Client: My target is a DUF7674 domain-containing protein from Cyanobacteriota: MKTITLDNLAIGLVEAVPELRSAYEAELEWWGDEQPGVHIIFGDIFNPYLISLLESDNQPERLKPVFNFLEELANHEDVQVQEVVAVTVCERLGDRAEWLAKARQYMGKTTLSFSQEMEAFWSRDAKPPQNGKMDKPTLSTSAT

My starting minibinder has 63 residues: LRRKYPHVQTAVRLKKIIKLVELQKEDIKAKYQRLFKKDPESIDEIKDILTDEQFEEFMNFVN

Here is the predicted structure of the unmutated complex.
């Protein structure tokens, strides 16, 4: 694989995950003479594939290379490349606890950090009322 | 399946996340502006998977 940039990231994805080529070409056809953004490519093409792997029984031979590629992007010098992983991928993975737990078994260090930051961000969005004292949140409804 | 429109949930969440990455916002807007032009019936399908409040927020975000 050549040096990944934001401009070639979609091609880099298909080279790293050849199974996506046919879906990627269909997406380009739908867009016609326009270009889908990289967050659309990852959101509409990559994420469904990743989720299907996470929902399948025991796919380490496919999941390991996928998460190695994501870690490469997460450590990329271009913040906009990093953001595809940190936002589009990591937000989707948080939609179900089962997906997230399994994905985290394969995440590299930087991808895991992005995932933790994304989940913490959603927790901060549910802030307590301003009129109360600054008490710590008591806790989730832990059933474990 | 709600997987047909994977970015709709992200867009609805954007009202709660003011600092989302501008490129992601632009990409999602472009997708759904094109979708609504090519397939206007998709608007009703999206409305069916959202609350009235979420739908209003999503349409404001796209436009």

Where does it sit?

Consultant: Its first helix runs past target D44, E91 and W122, and its second meets target H39, I40, W30 and W31. These structures and all outcomes are computed predictions, with no binding measured. Each trial is compared with the baseline, the best design so far.

Client: I'm deciding whether to order I17L. Binder I17 rests against target F121 and W122. Is the variant better or worse?

Consultant: Much worse; predicted binding drops, and no reliable pose emerges. Leucine only rearranges the branching, so shape may matter here, though the contacts don't explain so large a loss.

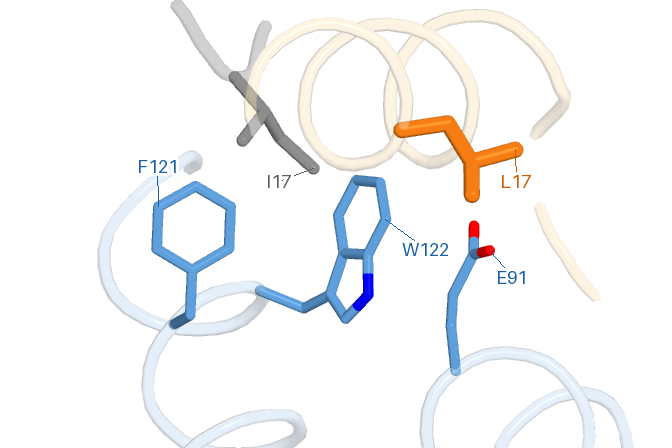
I17L overlaid on the baseline pose, with the old side chain gray, the new one orange, and target E91, F121 and W122 blue. Each close-up shows one of several predicted models, with close polar atoms joined by dashes; a bond that most other predictions lack is treated as absent in the text.

Client: Binder H7 touches target I40 and G43 and hydrogen-bonds to D44. Does H7Q improve or worsen binding?

Consultant: It worsens predicted binding, leaving the placement uncertain. Glutamine may cover that surface less well than the ring.

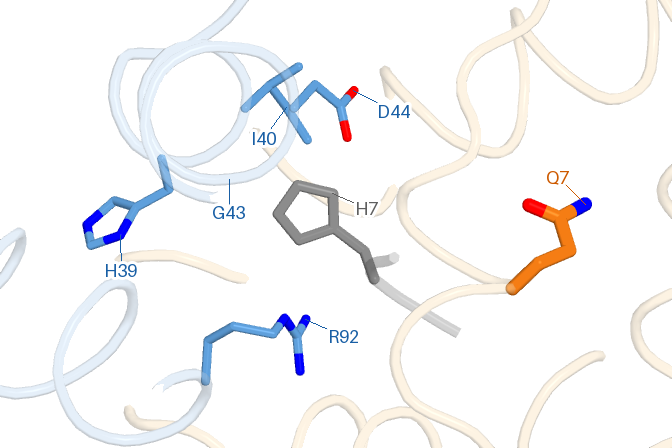
H7Q overlaid on the baseline pose, near target I40, G43 and D44.

Client: Binder P6 makes a backbone hydrogen bond to target R92. Would P6E bind any differently?

Consultant: Essentially no differently, as modelled. The glutamate forms a salt bridge with target R92, but the pose shifts and binder R3 loses its bridge to target E55, perhaps cancelling the gain. P6 stays.

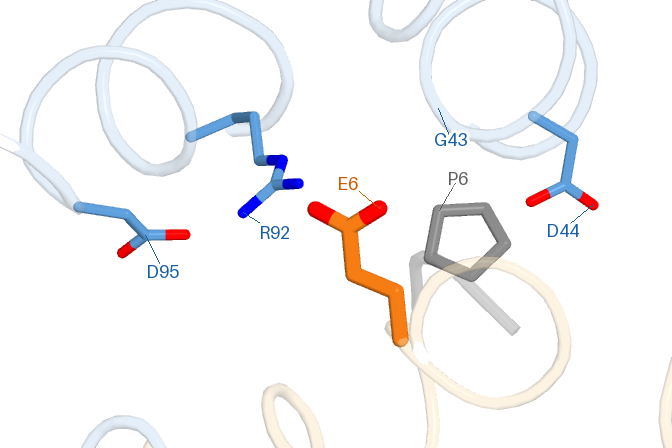
P6E beside target D44, R92 and D95.

Client: Is T10I with R13Y and Q24L better or worse? Binder T10 hydrogen-bonds to target E91, R13 pairs with target E91 and D95, and Q24 hydrogen-bonds to target T88.

Consultant: Far worse in the prediction, with no dependable pose. Removing so many polar links probably costs too much, though no single change can be blamed.

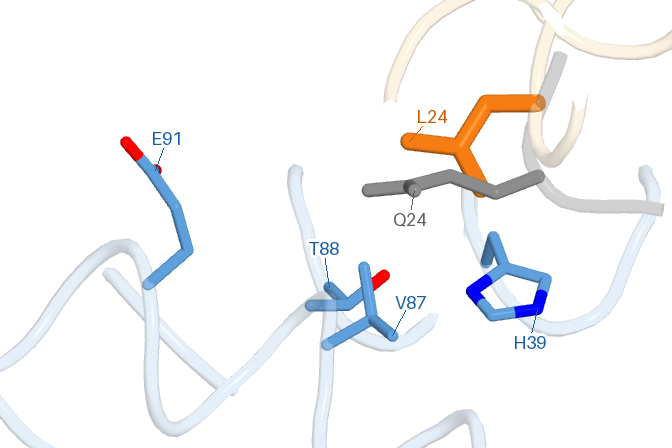
Q24L among target H39, V87, T88 and E91.

Client: Do I28F, A30Y and K38I together help or hurt? Binder I28 and A30 graze target I40 and W31 respectively, and K38 leans on target W30.

Consultant: They hurt predicted binding badly, and the binder finds no clear position. The two added rings may crowd the interface.

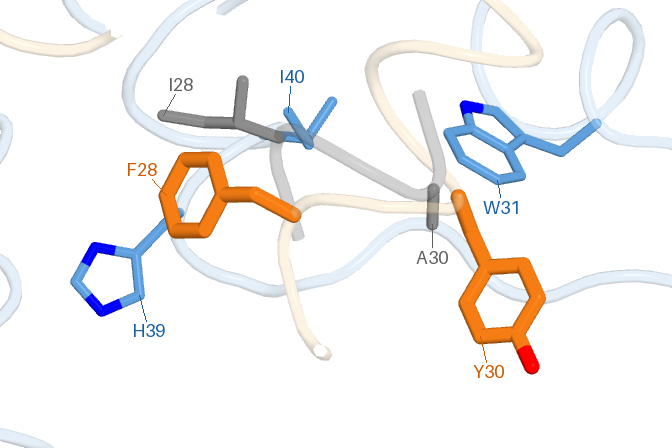
I28F and A30Y overlaid on the baseline pose, near target W31, H39 and I40.

Client: Binder K31 forms salt bridges with target E27 and D44 and lies against W30, W31 and I40. Would K31L bind differently?

Consultant: Yes, far more weakly by prediction, without a convincing pose. Lysine offers both a greasy stem and a charged tip, and leucine can probably replace only the stem.

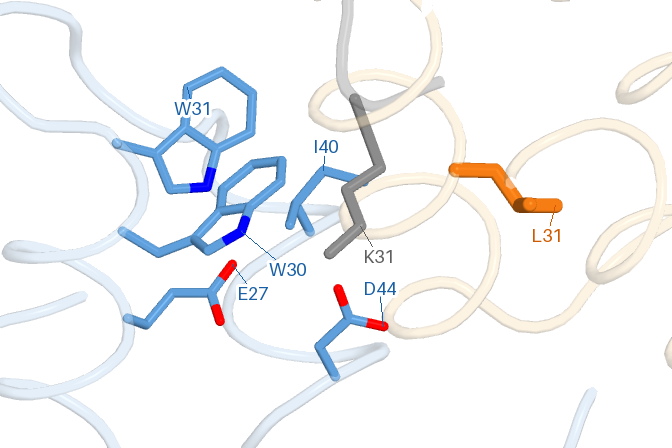
K31L overlaid on the baseline pose, near target E27, W30, W31 and D44.

Client: Would H7F, R13N and K38Q make a better or worse order? Binder H7 bonds to target D44, R13 to target E91 and D95, and K38 touches target W30.

Consultant: Neither; predicted binding is about the same, so the baseline stands. Binder F7 contacts target H39, I40, G43 and T88, N13 keeps only target W122, and Q38 just brushes target W30. Broader packing may offset the lost polar bonds.

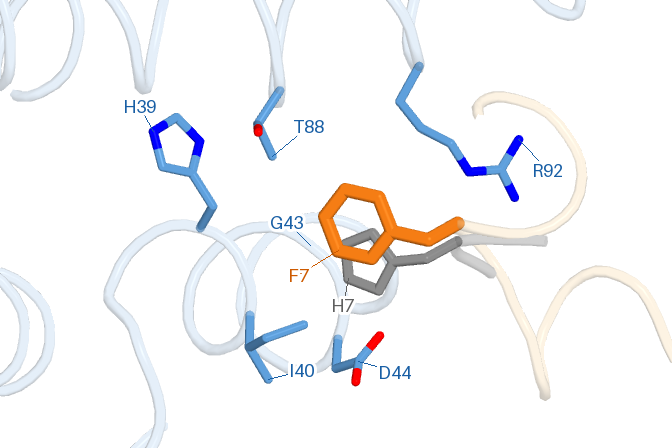
H7F among target H39, I40, G43, D44 and T88.

Client: Does K31W with R34V improve or worsen things? Both original residues touch target W30 and W31; K31 pairs with target E27 and D44, and R34 with target E34.

Consultant: It sharply worsens expected binding. No pose is trustworthy, plausibly because both positive charges facing those acids are gone.

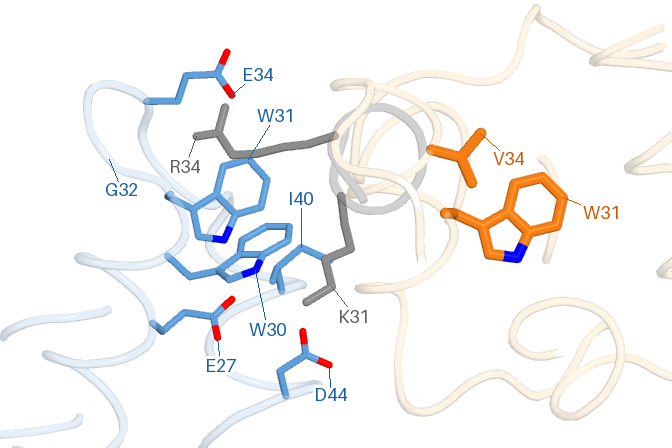
K31W and R34V overlaid on the baseline pose, near target E27, W30, W31, E34 and D44.

Client: Would H7K, K16N and R34I make a difference? Binder H7 bonds to target D44, K16 touches target D125, and R34 engages target W30, W31 and E34.

Consultant: Yes, modelled binding is much weaker, with no settled pose. Losing the arginine's contacts is one possible cause, but this trial doesn't isolate it.

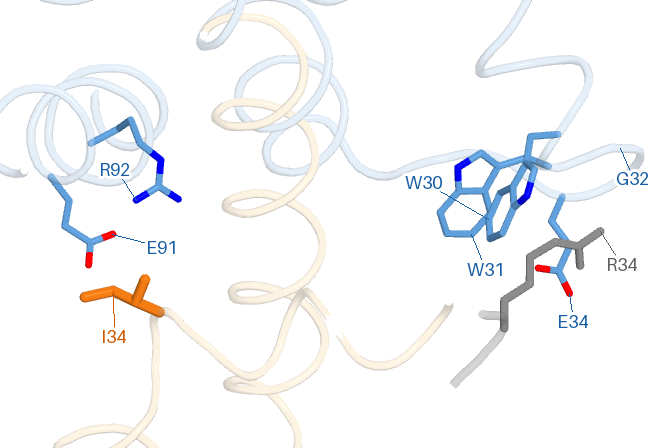
R34I overlaid on the baseline pose, near target W30, W31 and E34.

Client: Binder V21, in the loop between the first two helices, touches target E83. Is V21S better or worse?

Consultant: Better; predicted binding improves, and V21S joins the baseline. Serine still touches target E83, while binder Q24 gains a hydrogen bond to the backbone of target V87. A small polar residue may suit the acidic neighbour and let the second helix settle.

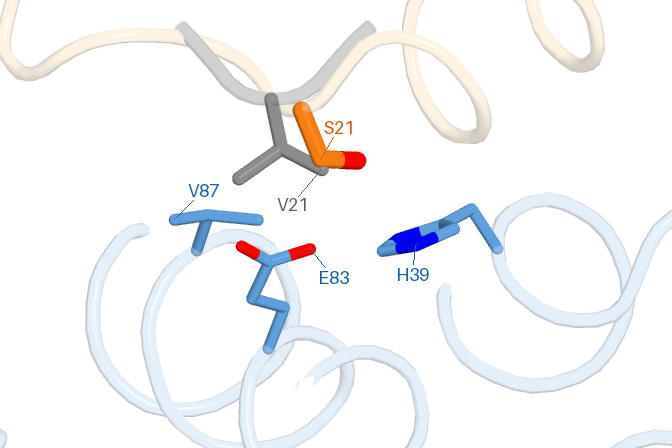
V21S beside target H39, E83 and V87.

Client: Binder L35, on the second helix, rests on target W30. Does L35Q improve or worsen binding?

Consultant: Neither; the prediction looks neutral, so the baseline keeps leucine. Glutamine holds the same contact, and binder R34 adds a hydrogen bond to the backbone of target W30. The position seems to tolerate polarity.

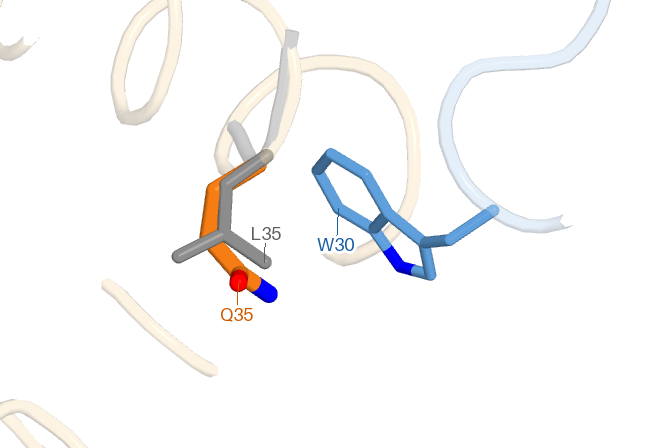
L35Q beside target W30.

Client: Would T10R with D27Y bind differently? Binder T10 now hydrogen-bonds to target E91 and R92, and D27 to the backbone of target V38 and H39.

Consultant: Yes, much more weakly as computed, with no credible placement. Tyrosine probably cannot copy aspartate's compact grip on the backbone, and the new arginine might be repelled by target R92.

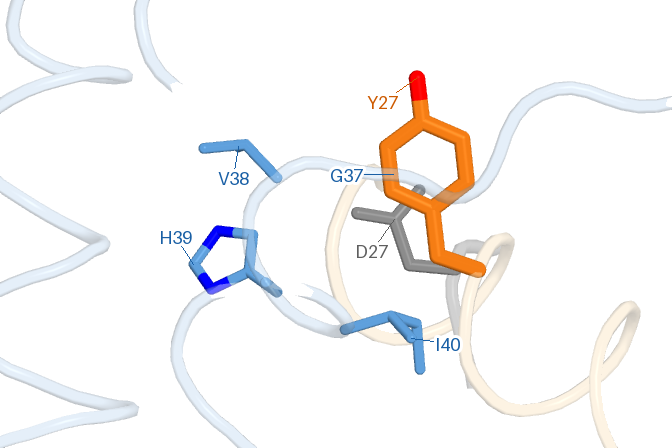
D27Y beside target G37, V38, H39 and I40.

Client: I'm considering I17L with K19L. In this baseline, binder I17 has no steady contact, and loop residue K19 grazes target V87. Better or worse?

Consultant: Better; expected binding improves, and both are carried forward. The pose shifts, with L17 against target F121 and W122, and L19 against target F121. I17L alone fares badly in the starting design, so its effect seems to depend on its neighbours, perhaps L19 completing a hydrophobic patch or S21 adjusting the loop.

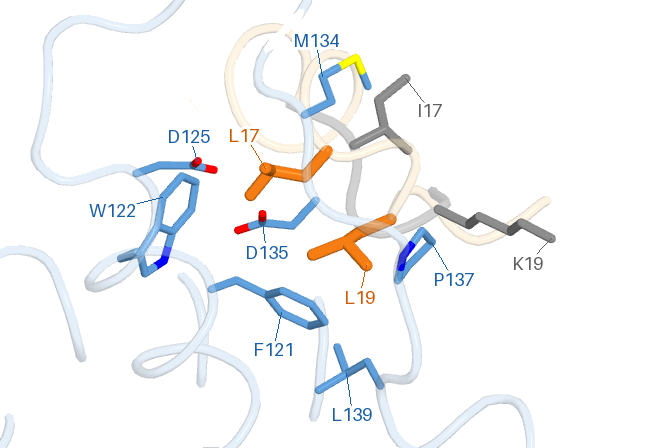
I17L and K19L near target F121, W122 and D125.

Client: Do H7M, A11Y and L35Q improve or worsen binding? Binder H7 still meets target I40, G43 and D44, A11 has no steady partner, and L35 touches target W30.

Consultant: They greatly improve predicted binding, and all three enter the baseline. M7 gives up the bond to target D44 but lies against H39, I40, G43 and T88. Binder Y11 makes no lasting target contact, and Q35 stays on target W30. Methionine's flexible, nonpolar fit is a plausible reason, but the credit belongs to the combination.

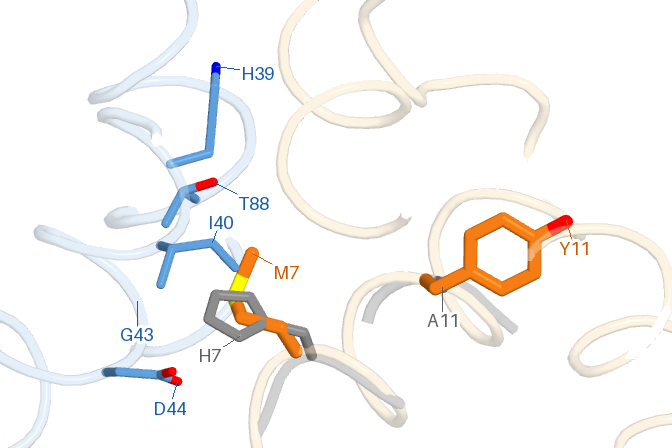
H7M and A11Y with target H39, I40, G43, D44 and T88.

Client: Would I18R, L23Q and K31I alter binding? Binder I18 has no regular contact, L23 touches target L6 and H39, and K31 bridges target E27 and D44.

Consultant: Yes, it is predicted to be far weaker, with the pose unresolved. That fits the other losses of binder K31, though the accompanying changes may contribute.

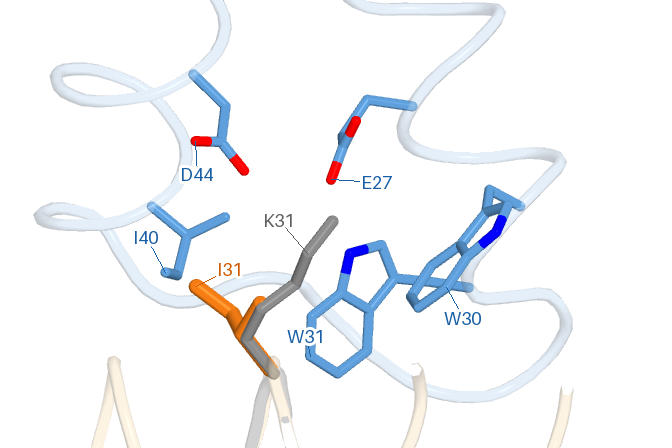
K31I overlaid on the baseline pose, near target E27, W30, W31 and D44.

Client: Binder L1, at the chain's tip, only brushes target R96. Is L1Q better or worse?

Consultant: Neither; it is predicted to be about the same, and L1 stays. Glutamine finds no steady partner, suggesting this end contributes little.

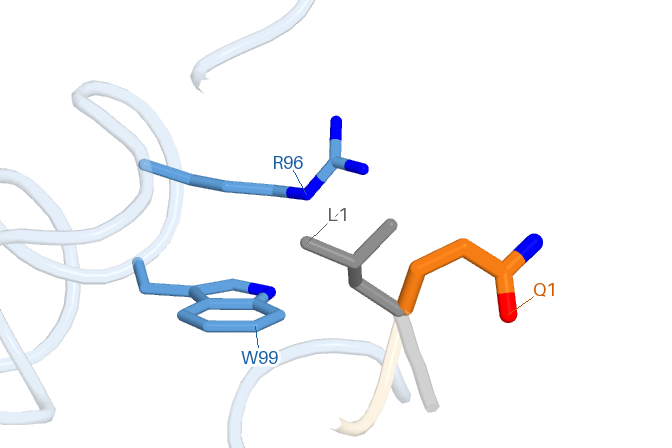
L1Q near target R96 and W99.

Client: Which design comes out best?

Consultant: The one carrying H7M, A11Y, I17L, K19L, V21S and L35Q, predicted to bind far better than the start: LRRKYPMVQTYVRLKKLILLSELQKEDIKAKYQRQFKKDPESIDEIKDILTDEQFEEFMNFVN

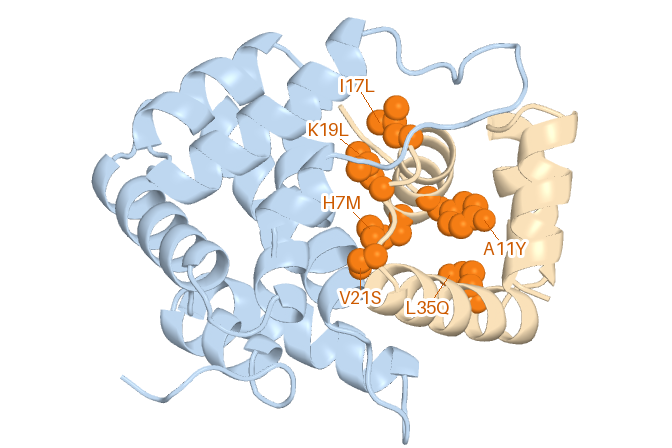
The final complex, with the target pale blue, the binder pale orange and changed side chains as orange spheres.

Client: What does this target want from a binder?

Consultant: The predictions favor nonpolar side chains at binder position 7, against target H39 and I40, and at positions 14, 17 and 19, around target M118, F121 and W122, with leucine at 23 against target L6. They also favor a small polar residue at binder position 21.

Around that packing, they favor keeping the binder's polar anchors: T10 and R13 at target E91, Q24 at target T88, D27 at the backbone of target V38 and H39, and long, positive K31 and R34, which cross target W30 and W31 to reach acids. Binder positions 1, 6 and 35 look more tolerant.

The clearest thing to avoid is a hydrophobic replacement for K31. Replacing R34 or adding rings at binder positions 27, 28 and 30 also looks risky, though that evidence comes only from combined changes.